Scientist: The target is a phosphotyrosine protein phosphatase I domain-containing protein: MNYLFICSRNQWRSPTAERIFAVGYGLSTRSAGTSRHAKHTISQKDIAWADRIFVMEHKHKQNIKEKFPQLLHHKKVIVLDIADDYQYMDEALIQILKDSMQPYLD

The starting binder is this nanobody: QVQLVESGGGMVQPGGSLRLSCAASGFTIYDDTMSWVRRAPGKGPEWVSTIQRGINKTYYADSVKGRFTISRDNAKNTLYLQMNSLKPEDTALYYCARYVSDGRLNKITKHWGQGTQVTVSS

Structure prediction before any mutation:
């Protein structure tokens, strides 16, 4: 099962999610950003790879649905509602991600 | 000038309760993500709880879940931490923290108050 995490710049929120769920939970994870200035800008290949897609804010969901409407037609995009207030691996961010993801980690 | 002033600390027996306050000035507390962080003697900072800006979504460290409640009073521009069922391990200097995002610098920084001491001992 392939987990894709998306924020704006792919610097803090989505890379933190990618790491903690890969290392601590053994999941197959990737991260990307919606901005053209992101560390890794979201691509068709990322969407096609993903089984589960998690975005940090509603604006990210809107952005990827505009860019990839056909690829997302049969894929659910979950919004975590995590504000852009945290640096990479911030202790608060790690726990917020764990709590927010709990319903989806069976 | 931005200021965060913590109060409400003190000495309490195990099982007791305290309510911490953080009076904010120079910004509107509703507009920023606010946290409680604690520092026990000889240890680095430990995140305790967060309330997300613009909404009442709250998060807690595993060590305090079910015992602590973060809240804010926007009219008083004040953040609170209700601490129940206190344990000796909760002994620490408690800080109110403000998360500041600077889009020009693409940086996120934390602003801290001076802290308020909580001591839980028999």
């Amino acid at each position: 099962m392939n987990y894709l995490f998306i924020c704006s710049r792919n610097q803090w929120r989505s890379p933190t999610a990618e790491r903690i769920f890969a290392v601590g939970y053994g999941l197959s994870t990737r991260s990307a950003g919606t901005s053209r200035h992101a560390k890794h800008t979201i691509s068709q290949k990322d969407i096609a790879w993903a089984d589960r897609i998690f975005v940090m804010e509603h604006k990210h969901k809107q952005n990827i649905k505009e860019k990839f409407p056909q690829l997302l037609h049969h894929k659910k995009v979950i919004v975590l509602d995590i504000a852009d207030d945290y640096q990479y691996m911030d202790e608060a961010l790690i726990q917020i991600l764990k709590d927010s993801m709990q319903p989806y980690l069976d | 000038q931005v200021q965060l002033v913590e109060s409400g600390g003190g000495m309490v027996q195990p099982g007791g309760s305290l309510r911490l306050s953080c009076a904010a000035s120079g910004f509107t507390i509703y507009d920023d993500t606010m946290s409680w962080v604690r520092r026990a003697p000889g240890k680095g900072p430990e995140w305790v709880s967060t309330i997300q800006r613009g909404i009442n979504k709250t998060y807690y460290a595993d060590s305090v879940k079910g015992r602590f409640t973060i809240s804010r009073d926007n009219a008083k521009n004040t953040l609170y931490l209700q601490m129940n069922s206190l344990k000796p391990e909760d002994t620490a200097l408690y800080y109110c923290a403000r998360y500041v995002s600077d889009g020009r610098l693409n940086k996120i920084t934390k602003h801290w108050g001076q802290g308020t001491q909580v001591t839980v001992s028999s």

Where do they meet?

Colleague: Mainly along an acidic target loop, Leu80 to Asp90, and the helix after it, with target Arg9, Gln11 and Trp12 alongside. The nanobody's three binding loops, the CDRs, cover the acidic loop, while its framework meets the helix. Numbering is sequential along each chain and follows no antibody scheme. All structures and binding effects here are computed, not measured, and reflect how a structure prediction model judges the interface.

Scientist: The first round changes the binder's glycine 103 to proline and asparagine 106 to glycine, both in CDR3. What happens?

Colleague: Predicted affinity is lower. Asn106 hydrogen-bonds to target Gln11, whereas glycine only grazes target Arg9 and Trp12. Position 103 has no stable contact either way. The lost bond or altered loop flexibility could be responsible. The starting sequence remains the working design.

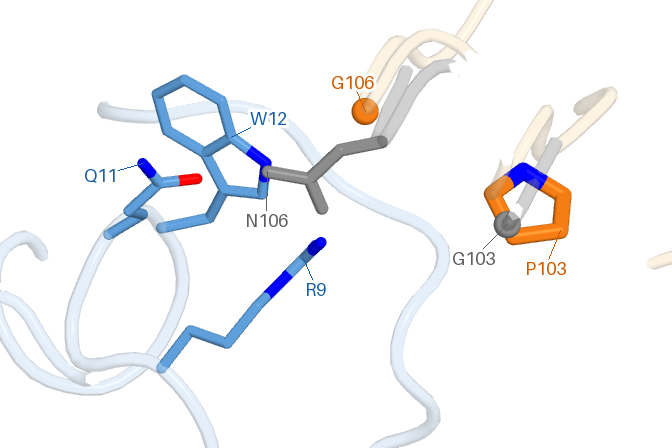
Asparagine 106 to glycine and glycine 103 to proline, with old side chains gray, new ones orange, and target Arg9, Gln11 and Trp12 blue. Each close-up shows one of several predicted models, with close polar atoms joined by dashes; some don't hold up in repeat predictions, and the text doesn't count them.

Scientist: What about glutamine 52 to tyrosine and lysine 57 to leucine, in CDR2?

Colleague: That is expected to reduce affinity sharply. Gln52 hydrogen-bonds to the target backbone at Asp81 and Ala83, and Lys57 does so at Leu80. The variant has no reliable placement, but leucine's side chain cannot hydrogen-bond, and tyrosine may be too bulky.

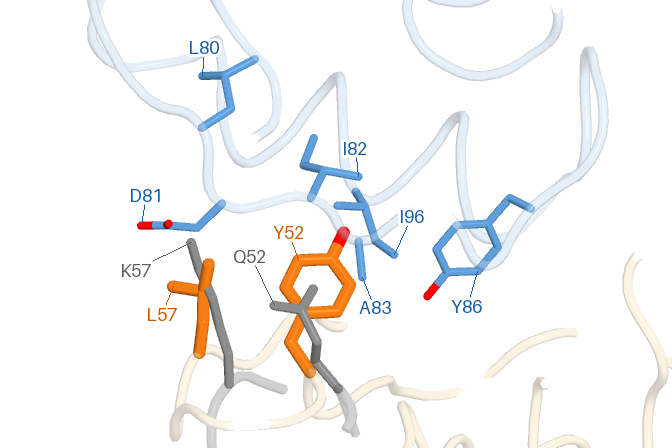
Glutamine 52 to tyrosine and lysine 57 to leucine, with target Leu80 through Ala83.

Scientist: And lysine 57 to aspartate with tyrosine 59 to glycine, also in CDR2?

Colleague: It is a much poorer predicted binder, with an uncertain pose. Aspartate plausibly repels target Asp81, while glycine removes the ring that rests against target Ile96.

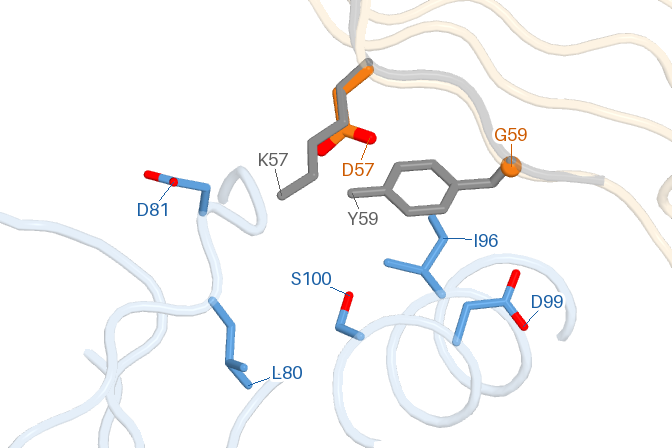
Lysine 57 to aspartate and tyrosine 59 to glycine, overlaid on the earlier pose with target Asp81 and Ile96.

Scientist: Next is threonine 33 to asparagine in CDR1, with tyrosine 59 to arginine.

Colleague: Predicted affinity is far lower. Thr33 both touches and hydrogen-bonds to target Asp85, a fit that asparagine may not reproduce. Arginine would also bring a charge beside the target's hydrophobic Ile96. Both ideas are inferences, since the new contacts are unresolved.

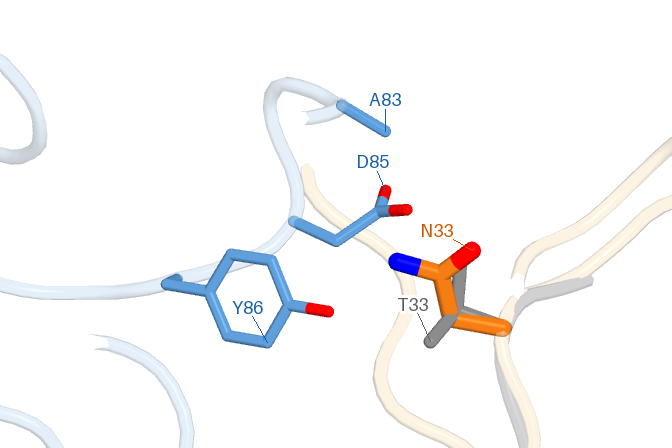
Threonine 33 to asparagine, overlaid on the earlier pose with target Ala83, Asp85 and Tyr86.

Scientist: How about threonine 50 to methionine in CDR2 and lysine 107 to tryptophan in CDR3?

Colleague: They are predicted to diminish binding greatly. Thr50 only brushes target Tyr86 and Ala92, as Lys107 does target Trp12. No dependable pose emerges, but light contact need not mean there is room for larger residues.

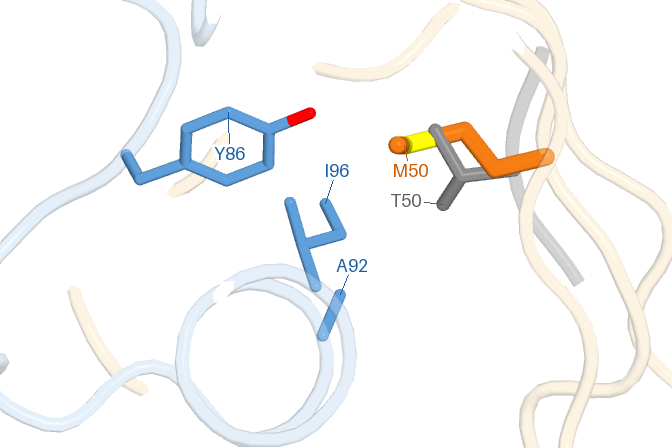
Threonine 50 to methionine, with target Tyr86, Ala92 and Ile96.

Scientist: Then arginine 53 to glutamine in CDR2 and isoleucine 108 to phenylalanine in CDR3?

Colleague: Expected affinity is much lower, and the arrangement is unclear. Neutral glutamine cannot keep Arg53's salt bridge to target Asp85. Ile108 nestles against target Trp12, Asp85 and Tyr86, where a rigid ring may fit badly.

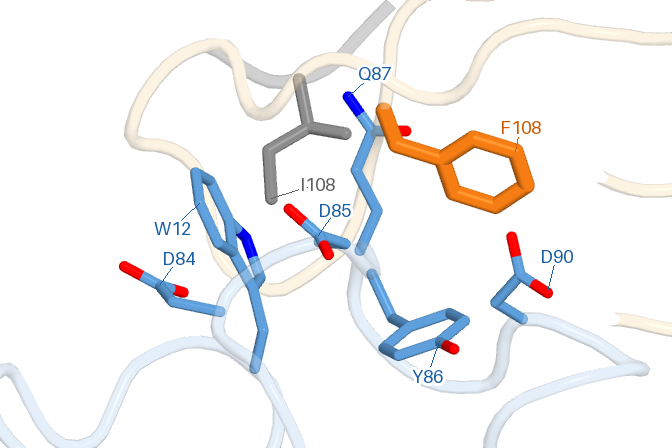
Isoleucine 108 to phenylalanine, overlaid on the earlier pose with target Trp12, Asp85 and Tyr86.

Scientist: What do asparagine 106 to isoleucine and lysine 107 to isoleucine do?

Colleague: They make a poorer predicted binder. Isoleucine cannot supply Asn106's side-chain bond to target Gln11, and losing Lys107 removes a positive charge near an acidic site. Without a trustworthy pose, the cause stays open.

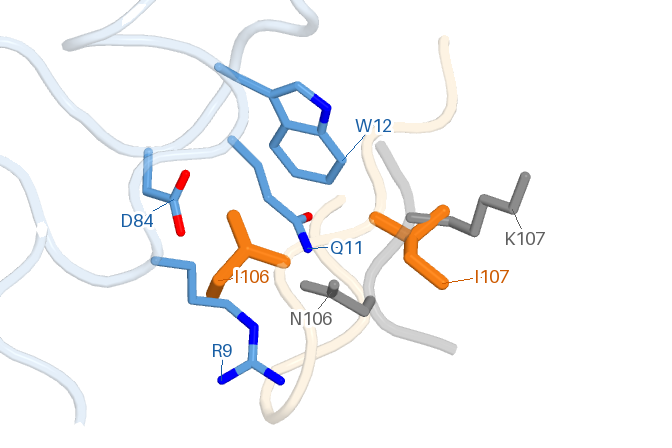
Asparagine 106 and lysine 107 to isoleucine, overlaid on the earlier pose with target Gln11 and Trp12.

Scientist: And glutamine 52 to valine with asparagine 106 to leucine?

Colleague: This round is expected to reduce affinity greatly. The variant cannot be placed with confidence, but both mutations remove amides that hydrogen-bond to the target, one to its loop backbone and the other to its Gln11.

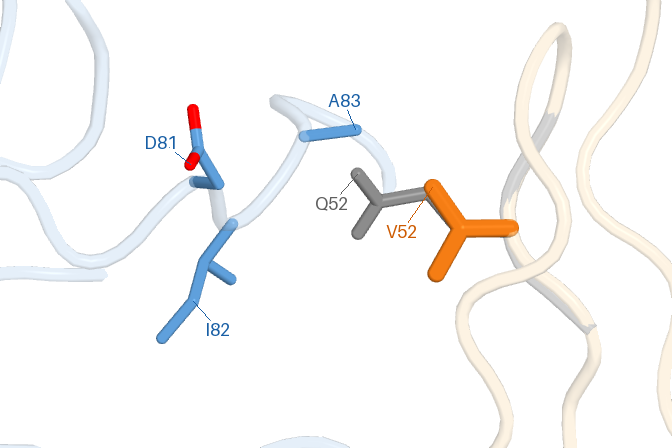
Glutamine 52 to valine, overlaid on the earlier pose with target Asp81, Ile82 and Ala83.

Scientist: What of glutamine 52 to leucine, with tyrosine 99 to histidine in CDR3?

Colleague: Predicted binding drops steeply, and the geometry is uncertain. Leucine cannot make Gln52's hydrogen bonds, and the smaller histidine may cover target Asp85 and Tyr86 less well than Tyr99 does.

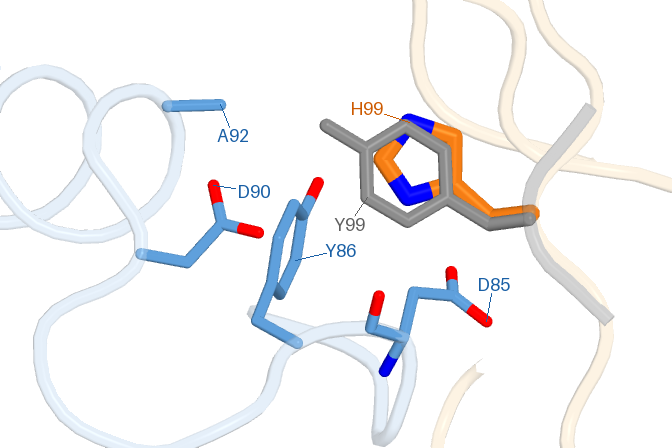
Tyrosine 99 to histidine, with target Asp85, Tyr86 and Asp90.

Scientist: Next come threonine 50 to tyrosine and lysine 57 to tryptophan.

Colleague: The result is a far poorer predicted binder with no settled pose. Two large rings may crowd the interface, and the lysine amine that bonds to the backbone of target Leu80 is gone.

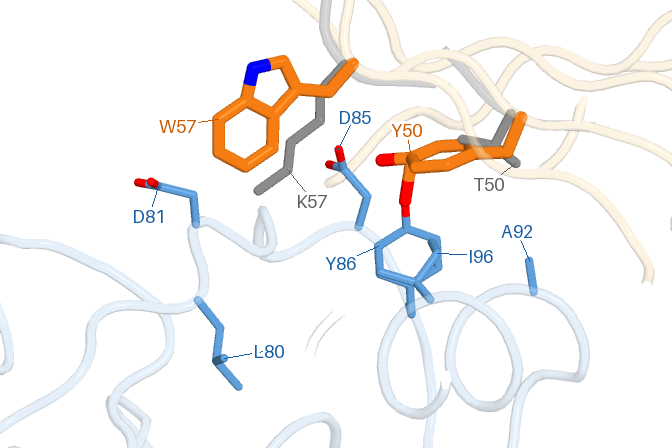
Lysine 57 to tryptophan and threonine 50 to tyrosine, with target Leu80, Asp81 and Tyr86.

Scientist: What about tyrosine 99 to arginine?

Colleague: It is expected to enhance affinity, and becomes the working design. Tyrosine simply lies against target Asp85 and Tyr86. Arginine keeps the Tyr86 contact, hydrogen-bonds to the Asp85 backbone and forms a salt bridge with target Asp90. That charge pairing apparently outweighs two costs: binder Ile108 loses its backbone bond to target Gln87, and binder Asp62 sits near the similarly charged target Asp99.

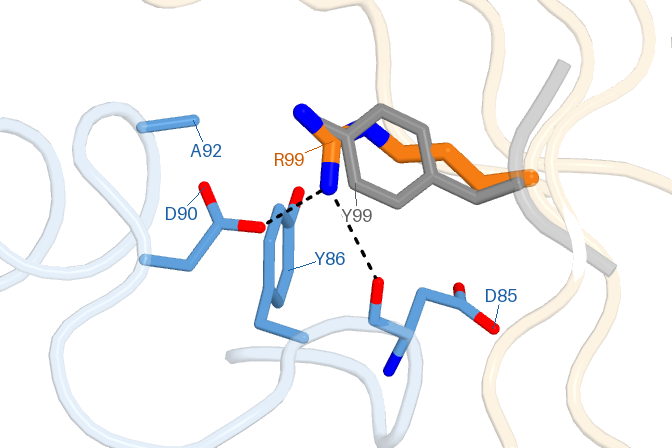
Tyrosine 99 to arginine, with target Asp85, Tyr86 and Asp90.

Scientist: From there, lysine 57 to arginine and arginine 99 to tyrosine?

Colleague: Predicted affinity is much lower. Arg57 preserves the lysine's contacts, which now include a salt bridge to target Asp81. Tyr99 gives up the bridge to target Asp90, and binder Asp62 loses its bond to target Gln95. The reversal probably matters, though Arg57 may contribute.

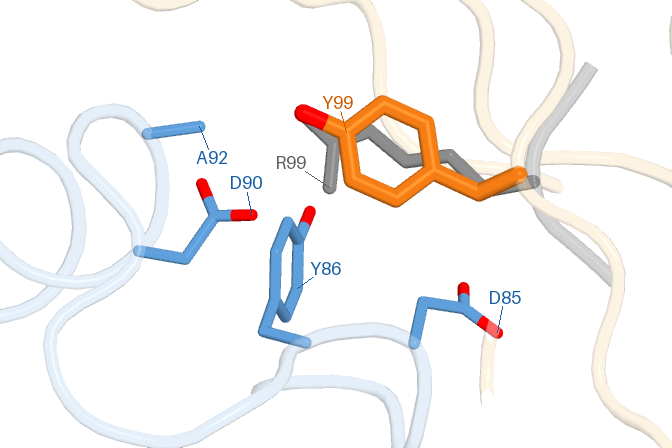
Arginine 99 to tyrosine, with target Asp85, Tyr86 and Asp90.

Scientist: And arginine 53 to isoleucine, with lysine 110 to histidine in CDR3?

Colleague: They are predicted to diminish binding severely. The new pose is unreliable, but isoleucine cannot form Arg53's salt bridge to target Asp85. That seems the likelier cause, as Lys110 hardly reaches target Asp90 in the working design.

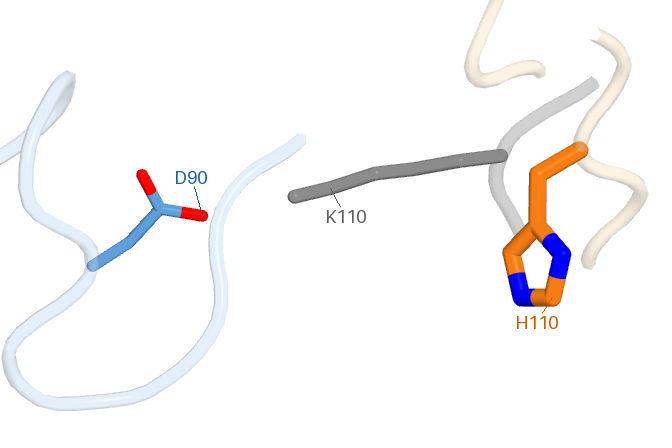
Lysine 110 to histidine, overlaid on the earlier pose with target Asp90.

Scientist: How about glycine 54 to asparagine in CDR2, with glycine 103 to proline?

Colleague: The pair is predicted to boost binding, and both join the working design. Neither position holds a lasting target contact before or after, although binder Ile108 gains packing against target Trp12. Replacing glycines may steady the loops, but direct contacts do not explain the gain.

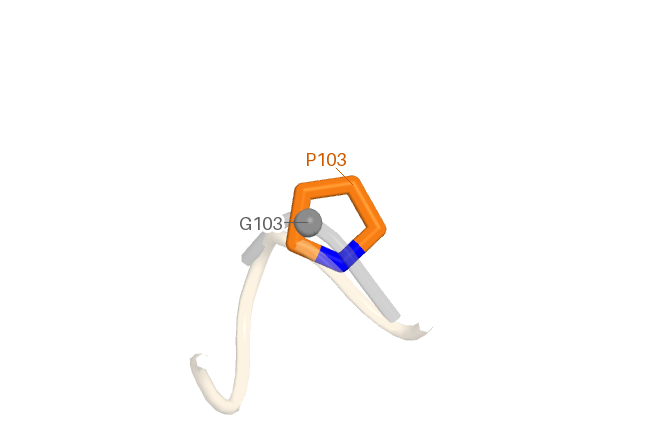
Glycine 103 to proline, with no target residue near enough to draw.

Scientist: Then threonine 58 to serine in CDR2 and serine 101 to arginine in CDR3?

Colleague: This is a better predicted binder, so both carry forward. Ser101 hydrogen-bonds to the backbone of target Asp84, whereas arginine forms a salt bridge with that residue, despite lying near the target's positive Arg9. Position 58 stays off the interface. Elsewhere, binder Thr50 meets target Tyr86 and binder Ile108 regains its bond to target Gln87, while binder Lys57 loses its bond to target Leu80. The new bridge may help, but neither mutation is tested alone.

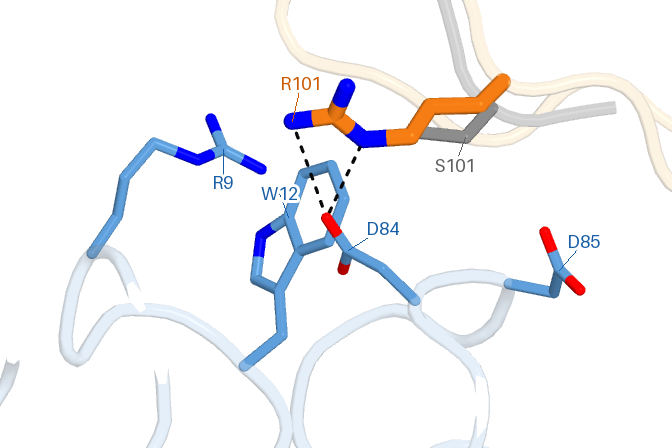
Serine 101 to arginine, with target Arg9, Trp12, Asp84 and Asp85.

Scientist: What follows from arginine 53 to serine and tyrosine 59 to phenylalanine?

Colleague: Far lower predicted affinity. Phenylalanine keeps the contact with target Ile96, but serine only skims target Ala83 and Asp85. The missing salt bridge to Asp85 is the likeliest explanation, consistent with the other Arg53 replacements.

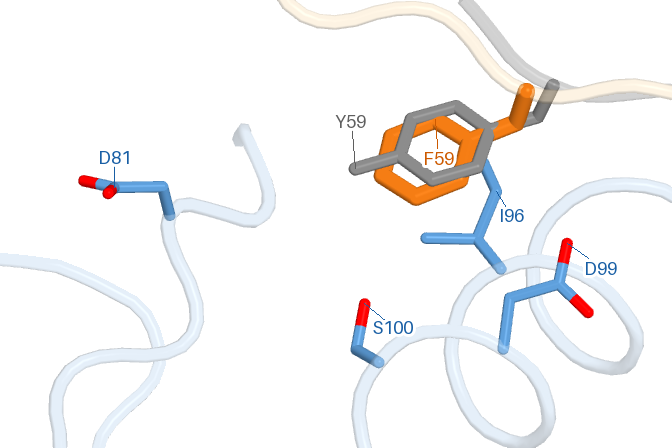
Tyrosine 59 to phenylalanine, with target Ile96, Asp99 and Ser100.

Scientist: And glutamine 52 to proline with arginine 101 to serine?

Colleague: Predicted affinity is about the same, so the working design stands. Proline gives up Gln52's hydrogen bonds and just grazes target Tyr86. Ser101 trades the bridge to target Asp84 for a backbone bond. New packing, of binder Thr33 on target Tyr86 and binder Asn106 on target Arg9, may compensate. Neither Gln52 nor Arg101 looks indispensable, so lost bonds at position 52 cannot fully explain the earlier setbacks.

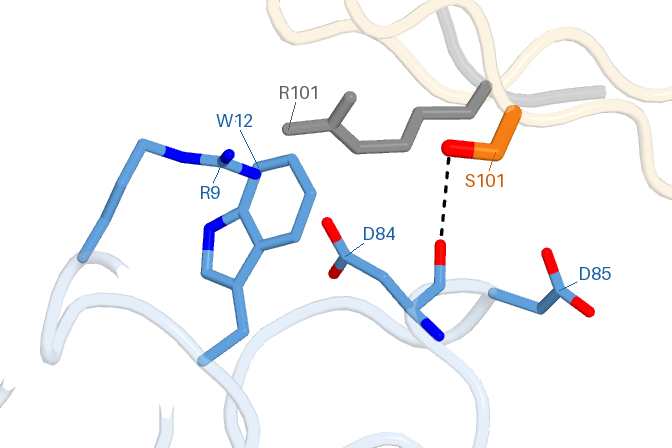
Arginine 101 to serine, with target Arg9 and Asp84.

Scientist: What about isoleucine 55 to leucine and lysine 57 to histidine, in CDR2?

Colleague: Expected binding is essentially unchanged, and neither is kept. Either residue at 55 scarcely reaches target Asp81. His57 still lies against Asp81 without the salt bridge, suggesting that this bridge is dispensable.

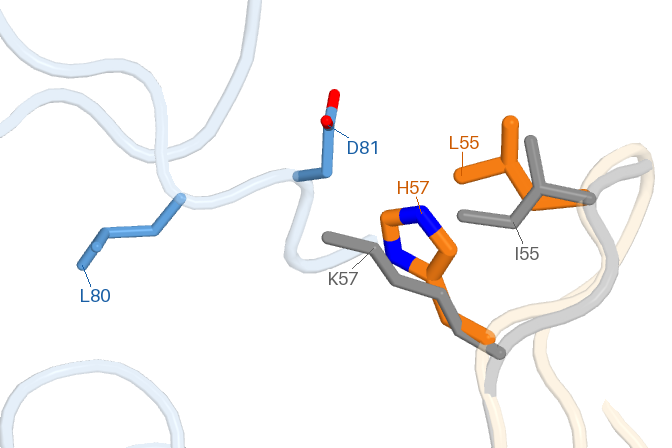
Lysine 57 to histidine and isoleucine 55 to leucine, with target Leu80 and Asp81.

Scientist: And tyrosine 59 to isoleucine with asparagine 106 to valine?

Colleague: It is a comparable predicted binder, and is not adopted. Isoleucine retains the contact with target Ile96 and adds target Ala92. Valine loses Asn106's hydrogen bonds, now to target Arg9 and Gln11. Extra packing by binder Gln52 and a restored bond from binder Lys57 to target Leu80 may offset that.

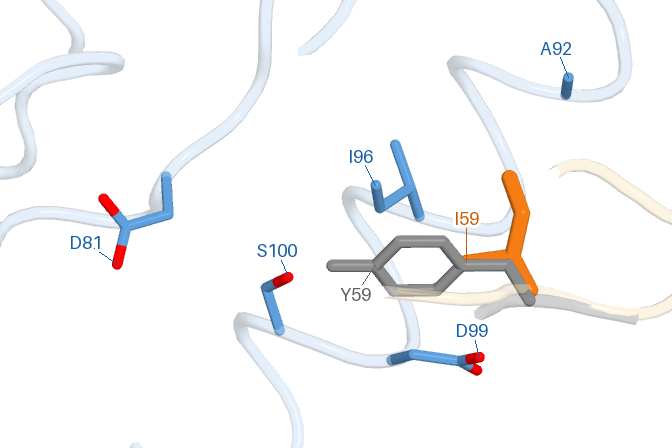
Tyrosine 59 to isoleucine, with target Ala92 and Ile96.

Scientist: Which design is best overall?

Colleague: The one combining glycine 54 to asparagine, threonine 58 to serine, tyrosine 99 to arginine, serine 101 to arginine and glycine 103 to proline. Its interface is confidently modelled, and its predicted affinity is far higher than at the start: QVQLVESGGGMVQPGGSLRLSCAASGFTIYDDTMSWVRRAPGKGPEWVSTIQRNINKSYYADSVKGRFTISRDNAKNTLYLQMNSLKPEDTALYYCARRVRDPRLNKITKHWGQGTQVTVSS

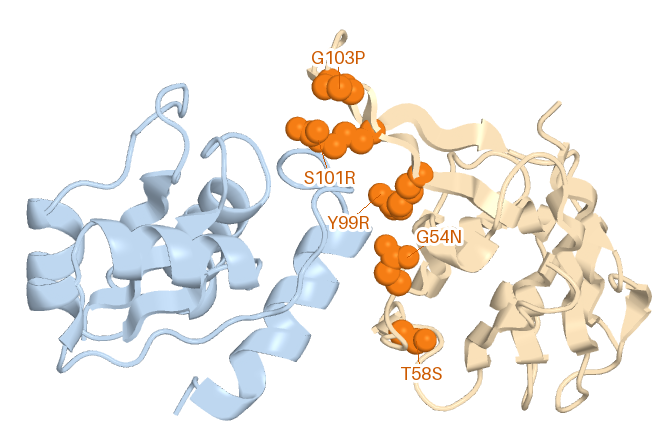
The final complex, with the target pale blue, the binder pale orange and changed side chains as orange spheres.

Scientist: So what does this target want from a binder?

Colleague: The predictions favor long, positive side chains facing its acidic loop, above all Arg53 for target Asp85 and Arg99 for target Asp90. Arg99 is the only mutation tested alone, and the case for Arg101 at target Asp84 is weaker.

Around these, the favored binder keeps a small polar Thr33 on target Asp85, a hydrophobic Ile108 against target Trp12 and Tyr86, and a hydrophobic surface at 59 for target Ile96. Framework Trp47, Asp62 and Lys65 hold the target helix, though none is varied. Binder positions 52, 57 and 106 tolerate some substitutions, and replacing loop glycines may help indirectly.

The predictions disfavor removing Arg53 or Arg99, adding bulk at 50, placing an acid or a large hydrophobe at 57, and putting glycine or arginine at 59. Most of those warnings come from paired mutations, so the blame on any one residue is tentative.